# Reshaping a two-helix minibinder against a YadA-like anchor protein

The starting design was a 76-residue minibinder against a Synechococcales protein containing a trimeric autotransporter adhesin YadA-like C-terminal membrane anchor domain.

Target sequence: MSQQSASLLQQGVAIDGLSSEMSGVKQSIAVLDQNLNSLGNGVAGATALASALASLPVESVQSPLSCGVGSGGYSDRYALAMGCAVHLASSLSLNAGGAYLFGGSSSYGGGSLSDVAGRFGLTYRFGAHDEQPTRTAQAQRKLEQDLKAVKDENRALQSMFMALQRRVDLLHAAAAKP

Starting binder: SAALLREIDADNAELKRRLQNLTADIDDLEQKMATGSAPPEENAARLAEIIATGRSILAFIGEINRKINRMEELMS

A model of the two together, with the target as the first chain:
Amino acid sequence: MSQQSASLLQQGVAIDGLSSEMSGVKQSIAVLDQNLNSLGNGVAGATALASALASLPVESVQSPLSCGVGSGGYSDRYALAMGCAVHLASSLSLNAGGAYLFGGSSSYGGGSLSDVAGRFGLTYRFGAHDEQPTRTAQAQRKLEQDLKAVKDENRALQSMFMALQRRVDLLHAAAAKP
Amino acid sequence: SAALLREIDADNAELKRRLQNLTADIDDLEQKMATGSAPPEENAARLAEIIATGRSILAFIGEINRKINRMEELMS
């Protein structure tokens, strides 16, 4: 075997070794690319969920309860949300809601991103005049109107009593005649 | 008869008493609403009682008028 033939054989083995290492690097790059795409899709989903939750009511001022539905989107991911706010006191509201992401959850490397999100909060209004108690004020006006009506009815009852008195007097006069 | 006329007289005295009490109750409620000395729920309950009493008095007037009608028939 010539020295040239042995040298060519050694170069062939080295090229095969480099080719194998290059194939391994290409595979690692493909896995990283796939993980990056999955993470990007998950981040878009999280953004869509947050946007959907942001559309929900946070307080209810003019009524005891406010409920809403909303949607959010980011890139090609979409979410729906539903939630309510309740009036607890003149300056205090409570809210809660949840959202669902279409297209499912995402996985990446050592973690995952969920297809649901929720929120819960309290809102206190500072410096406002105590909320007008619309229900109480309306009830008070109705009471005043009803009182006026009752006073008018009492006047009519007194008139009927006076008419009845005249009839009783006539009975007594008639009973006294021979 | 004399018994029916006495019954009419007794009912008439009772009617006067009920009307005086109703008028006093209305005046008291008006004062409590004007001064704010009672809660609105209490005022609403008191007003409902006054309305019911007024309807009862109206029915009582009707009963007395029917007794008077009977007495008039007996005397004719």

Both binder helices lay along a helical stretch of the target, L143 to A175, and all residues numbered in that range are the target's. Nonpolar binder side chains covered a stripe including L147, V150, L157, F161, L164 and L171, while polar ones met K151, N154, Q158, Q165, R167 and H172. Every structure and effect described here was computed rather than measured.

## D9->A + M75->N

In the binder, D9 hydrogen-bonded to the target's H172, and M75 rested against A174 and A175. Replacing both was a large predicted loss for binding. The mutant could not be placed reliably, so contacts did not explain the result.

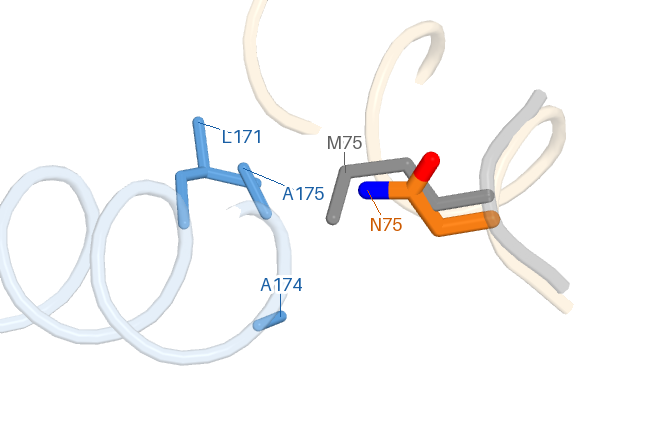
M75->N near target L171, A174 and A175, with the mutant laid onto the earlier pose, the old side chain gray, the new one orange and target residues blue. Throughout, dashed lines are the polar contacts of just the one model drawn; the discussion ignores those that don't recur across predictions.

## I8->M + I26->L

I8 grazed V168 and L171, while I26 sat against V150, K151 and N154. With these replacements, predicted binding went down sharply. No dependable pose emerged, leaving it unclear why two chemically mild changes cost so much.

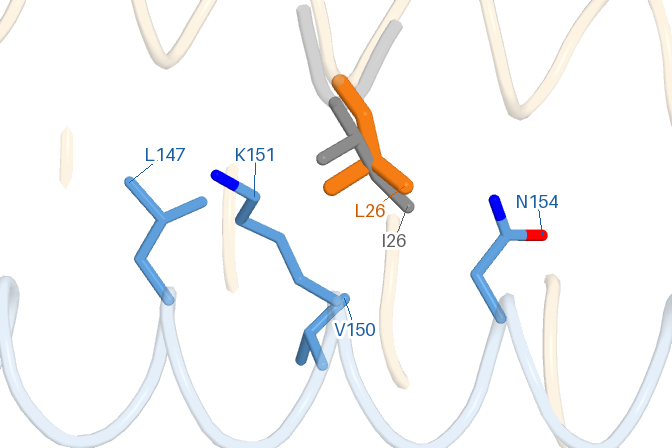
I26->L near target L147, V150, K151 and N154, with the mutant laid onto the earlier pose.

## N65->Y + N69->D

Both asparagines, on the second helix, hydrogen-bonded to the target's R167. Introducing tyrosine and aspartate raised predicted binding, and this mutant became the best design so far. Y65 lay against L164 and R167, and D69 formed a salt bridge with R167. An arginine offers both a surface for a ring and a charge for a carboxylate, so either replacement could have helped.

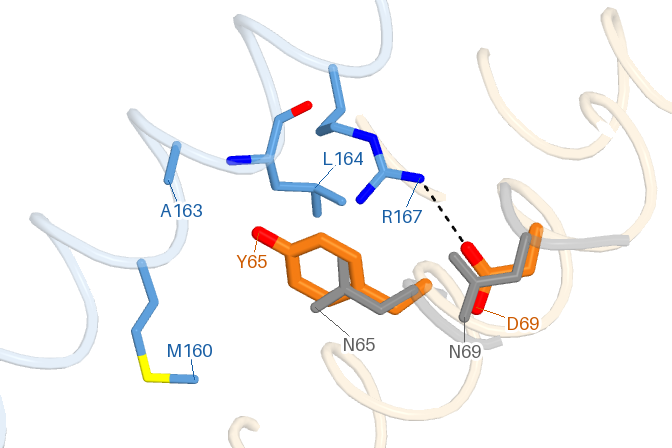
N65->Y + N69->D beside target M160, A163, L164 and R167.

## D9->A + Y65->N

D9 bonded to H172, and the newly adopted Y65 covered L164 and R167. According to the prediction, these replacements made the binder much worse at holding the target. A9 now lay near V150 and N65 bonded to Q158, far from their former partners, while binder T23, I68 and M75 lost contacts. The binder had apparently settled into a different position.

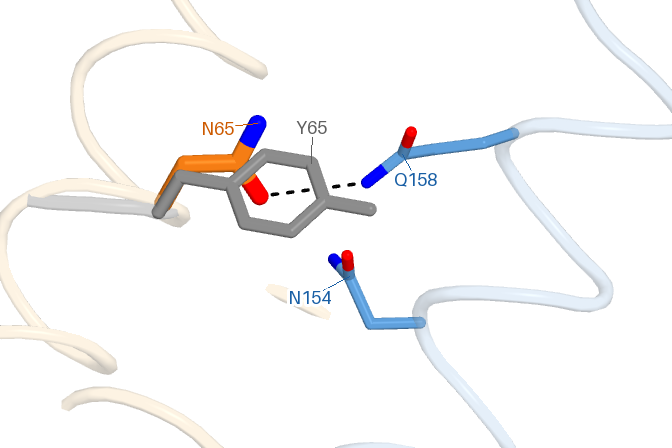
Y65->N near target N154 and Q158, with the old binder laid onto the new pose.

## D9->A + D69->A

Alanines replaced the aspartates that paired with the target's H172 and R167. This mutant was predicted to bind far worse than the best design so far. Its placement was uncertain, though losing two polar anchors is a plausible cause.

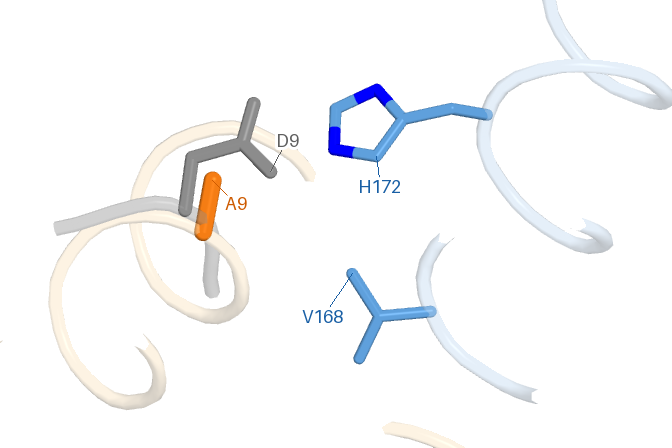
D9->A beside target V168 and H172.

## D9->N + L19->F

D9 bonded to H172, and L19 nestled against L157 and F161. With asparagine and phenylalanine in place, the modelled target was engaged far less well than by the best design so far. N9 kept the hydrogen bond, whereas F19 touched N154, L157 and Q158 but no longer F161, and binder T23 lost its bond to Q158. The ring may have crowded this polar patch, although the lost charge at position 9 could also have mattered.

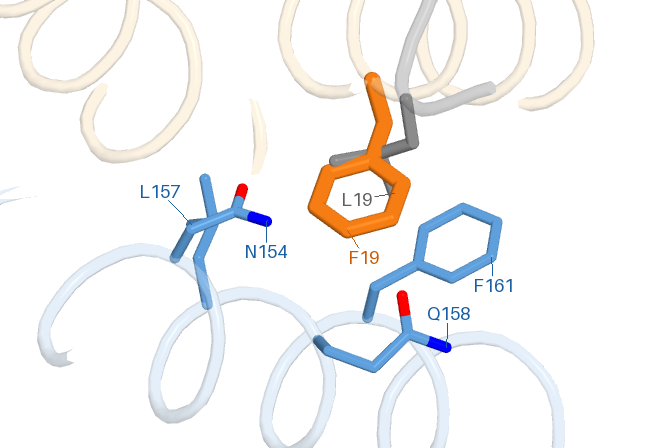
L19->F among target N154, L157, Q158 and F161.

## L5->F + D9->G

L5 leaned on L171 and H172, one turn from the bond between D9 and H172. The double replacement was a large loss for computed binding. F5 kept its partners and added A175, but G9 made no lasting contact. Glycine removed a hydrogen bond and tends to loosen helices, which may have outweighed any extra packing.

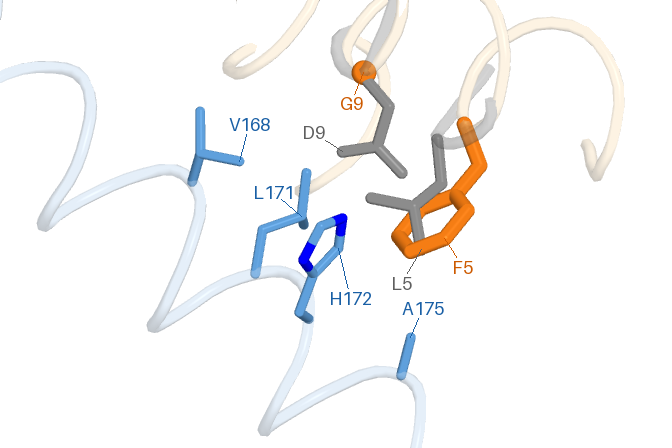
L5->F + D9->G beside target V168, L171, H172 and A175.

## L47->V + I50->P

L47 contacted L143, D146 and V150, while I50 only brushed V150. Predicted binding fell steeply with this pair. The shorter V47 retained only D146, and P50 still just brushed V150. Proline lacks the backbone hydrogen that a helix needs, so a disturbed second helix may have compounded the lost packing.

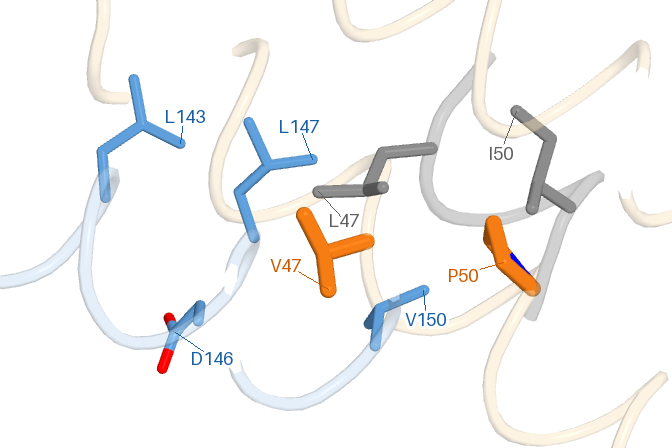
L47->V + I50->P beside target L143, D146, L147 and V150.

## D9->I + L19->E

D9 was a polar partner for H172, and L19 a nonpolar one for L157 and F161. Introducing isoleucine and glutamate greatly lowered predicted binding. There was no trustworthy pose to inspect, but isoleucine's side chain cannot hydrogen-bond, and glutamate would probably be costly to bury against nonpolar residues.

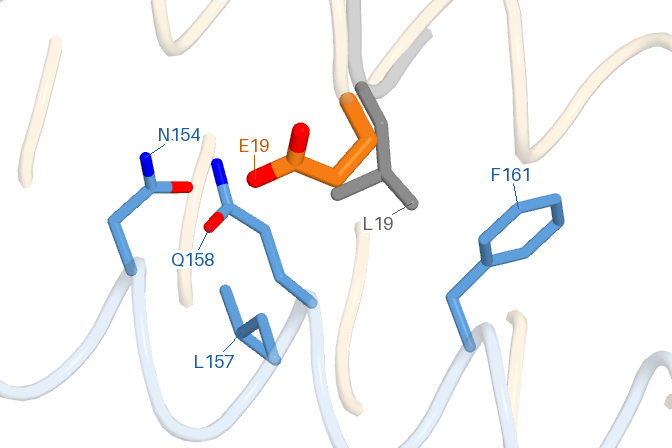
L19->E among target N154, L157, Q158 and F161.

## L19->V + R55->E

L19 covered L157 and F161, whereas R55 had no consistent target partner. According to the prediction, the replacements left the binder much less able to hold the target. V19 merely skimmed Q158, and E55 remained unengaged. Valine's shorter reach was the likelier cause, though the charge reversal was not tested alone.

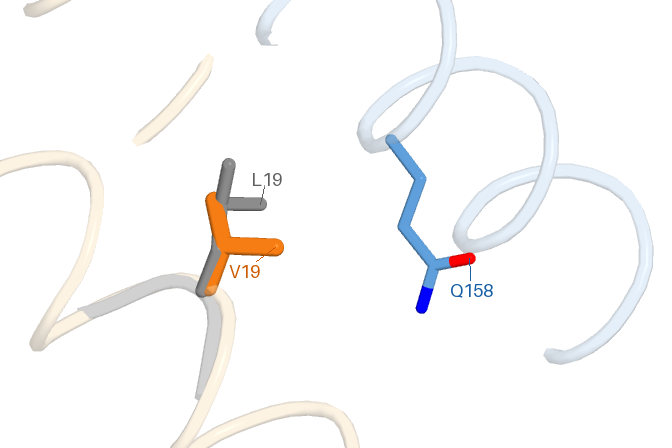
L19->V near target Q158, with the old binder laid onto the new pose.

## N12->M + G54->Q

N12 hydrogen-bonded to Q165, and G54 scarcely reached L157. The mutant was predicted to bind better than the best design so far, and both replacements were carried forward. M12 spread across F161, L164, Q165 and V168. Q54 bonded to the backbone of V150 and lay against E153 and L157, while binder I50, I61 and I68 gained packing. Both longer side chains seem to have filled unused space, and neither can take sole credit.

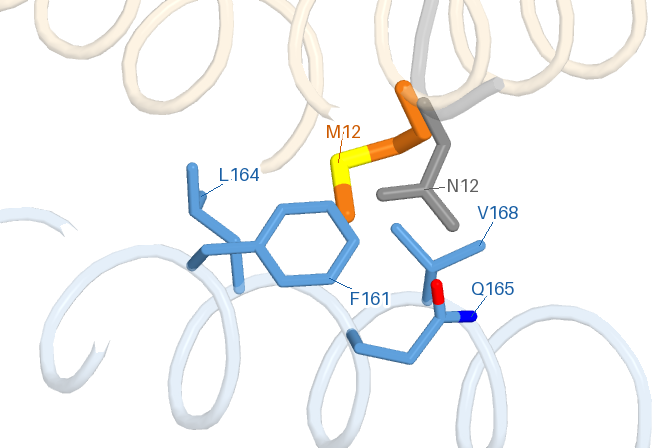
N12->M among target F161, L164, Q165 and V168.

## L5->I + P40->A

L5 rested on L171 and H172, and P40 lightly touched L143. With these replacements in place, the target was engaged about as well in the prediction, and they were not kept. I5 only grazed H172 and A175, and A40 stayed marginal. Binder M75 gained contact with L171, perhaps compensating.

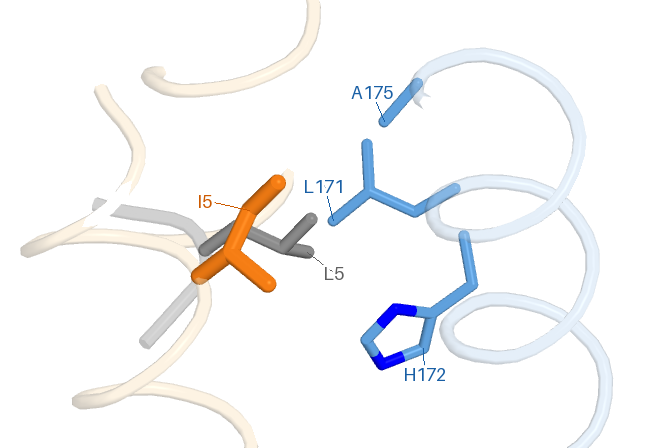
L5->I beside target L171, H172 and A175.

## M12->F + E72->V

M12 covered F161, L164, Q165 and V168, and E72 formed a salt bridge with R167. The pair was roughly neutral for predicted binding and was not adopted. F12 kept the same partners, while V72 gave up the bridge and brushed L171. Binder D69 may have been enough to balance the arginine's charge.

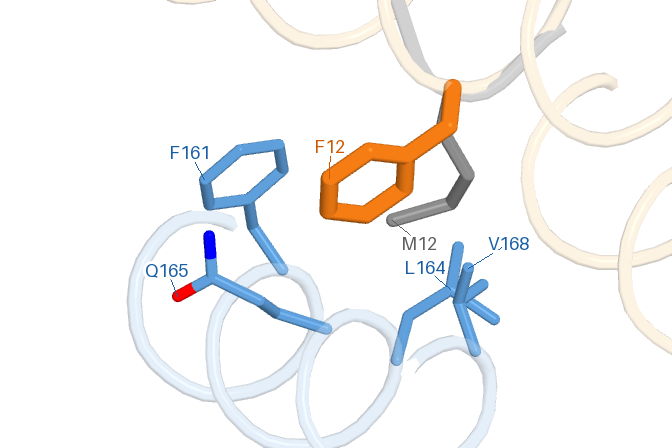
M12->F among target F161, L164, Q165 and V168.

## I68->M + M71->L

I68 touched R167, V168 and L171, and M71 also met L171. Computed binding stayed about level, so the best design so far stood. M68 added L164 and L71 kept L171, but binder L5, I8 and Y65 lost some packing. Contacts seem to have been redistributed with little net effect.

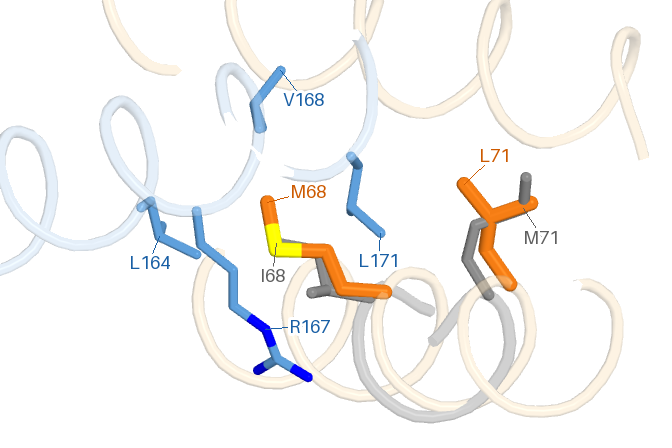
I68->M + M71->L beside target L164, R167, V168 and L171.

## R46->Q + L58->G

R46 had no regular target contact, while L58 lay against L157 and M160. Introducing glutamine and glycine left predicted binding essentially intact, and neither was retained. Q46 stayed unengaged, G58 hardly reached L157, and binder E72 gained contact with L171. Neighbors such as Q54, I57 and I61 may have covered this patch adequately.

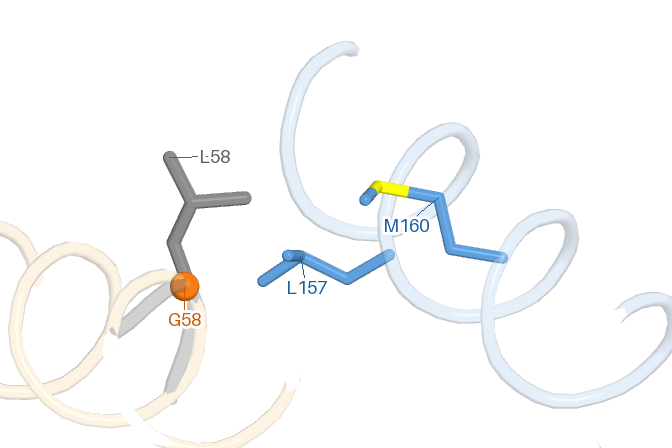
L58->G beside target L157 and M160.

## D9->S + Y65->N

D9 bonded to H172, and Y65 rested on L164 and R167. According to the prediction, this mutant bound much like the best design so far, which stayed in place. S9 preserved the bond to H172, and N65 bonded to R167. This suggests that, with M12 and Q54 present, neither the charge at position 9 nor the ring at 65 was essential.

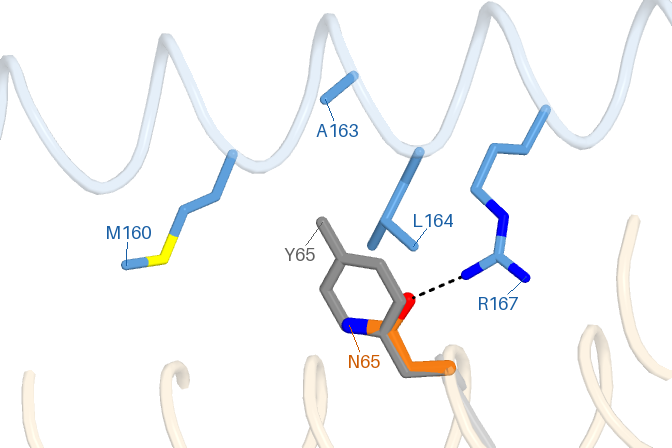
Y65->N beside target M160, A163, L164 and R167.

## The final design and what the target wants

The best design overall carried N12->M + G54->Q + N65->Y + N69->D and was predicted to bind far better than the start, with a confidently modelled interface.

Final binder: SAALLREIDADMAELKRRLQNLTADIDDLEQKMATGSAPPEENAARLAEIIATQRSILAFIGEIYRKIDRMEELMS

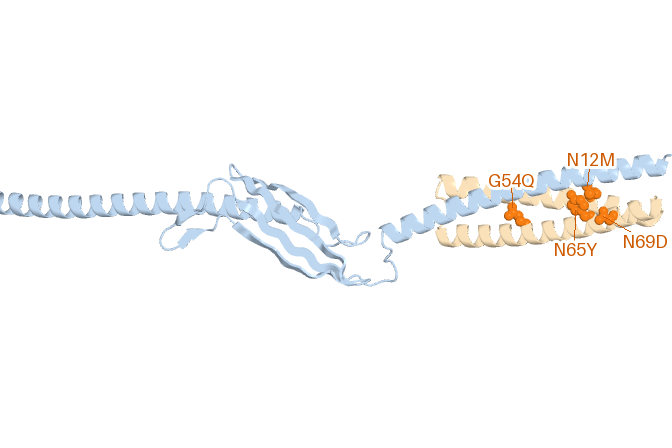
The whole final complex, with the target pale blue, the binder pale orange and side chains that differ from the start as orange spheres.

The predictions favored a long nonpolar seam bordered by polar partners. At its center, they preferred leucine at binder position 19 against the target's L157 and F161, and a large nonpolar residue, methionine or phenylalanine, at 12. Glutamine at 54 accompanied the gain at 12 and reached the target's backbone. Around R167 they favored Y65 with D69, though asparagine could serve at 65 in the final background. Position 9 did best with a small hydrogen-bonding partner for H172, aspartate or, in that same background, serine. Positions 58, 68, 71 and 72 tolerated the replacements tried.

The predictions disfavored mutants with glycine or nonpolar residues at 9, aromatic, shorter or charged residues at 19, a shortened 47 alongside proline at 50, or methionine at 8 alongside leucine at 26. Because replacements always came in pairs, each single-position preference remains an inference.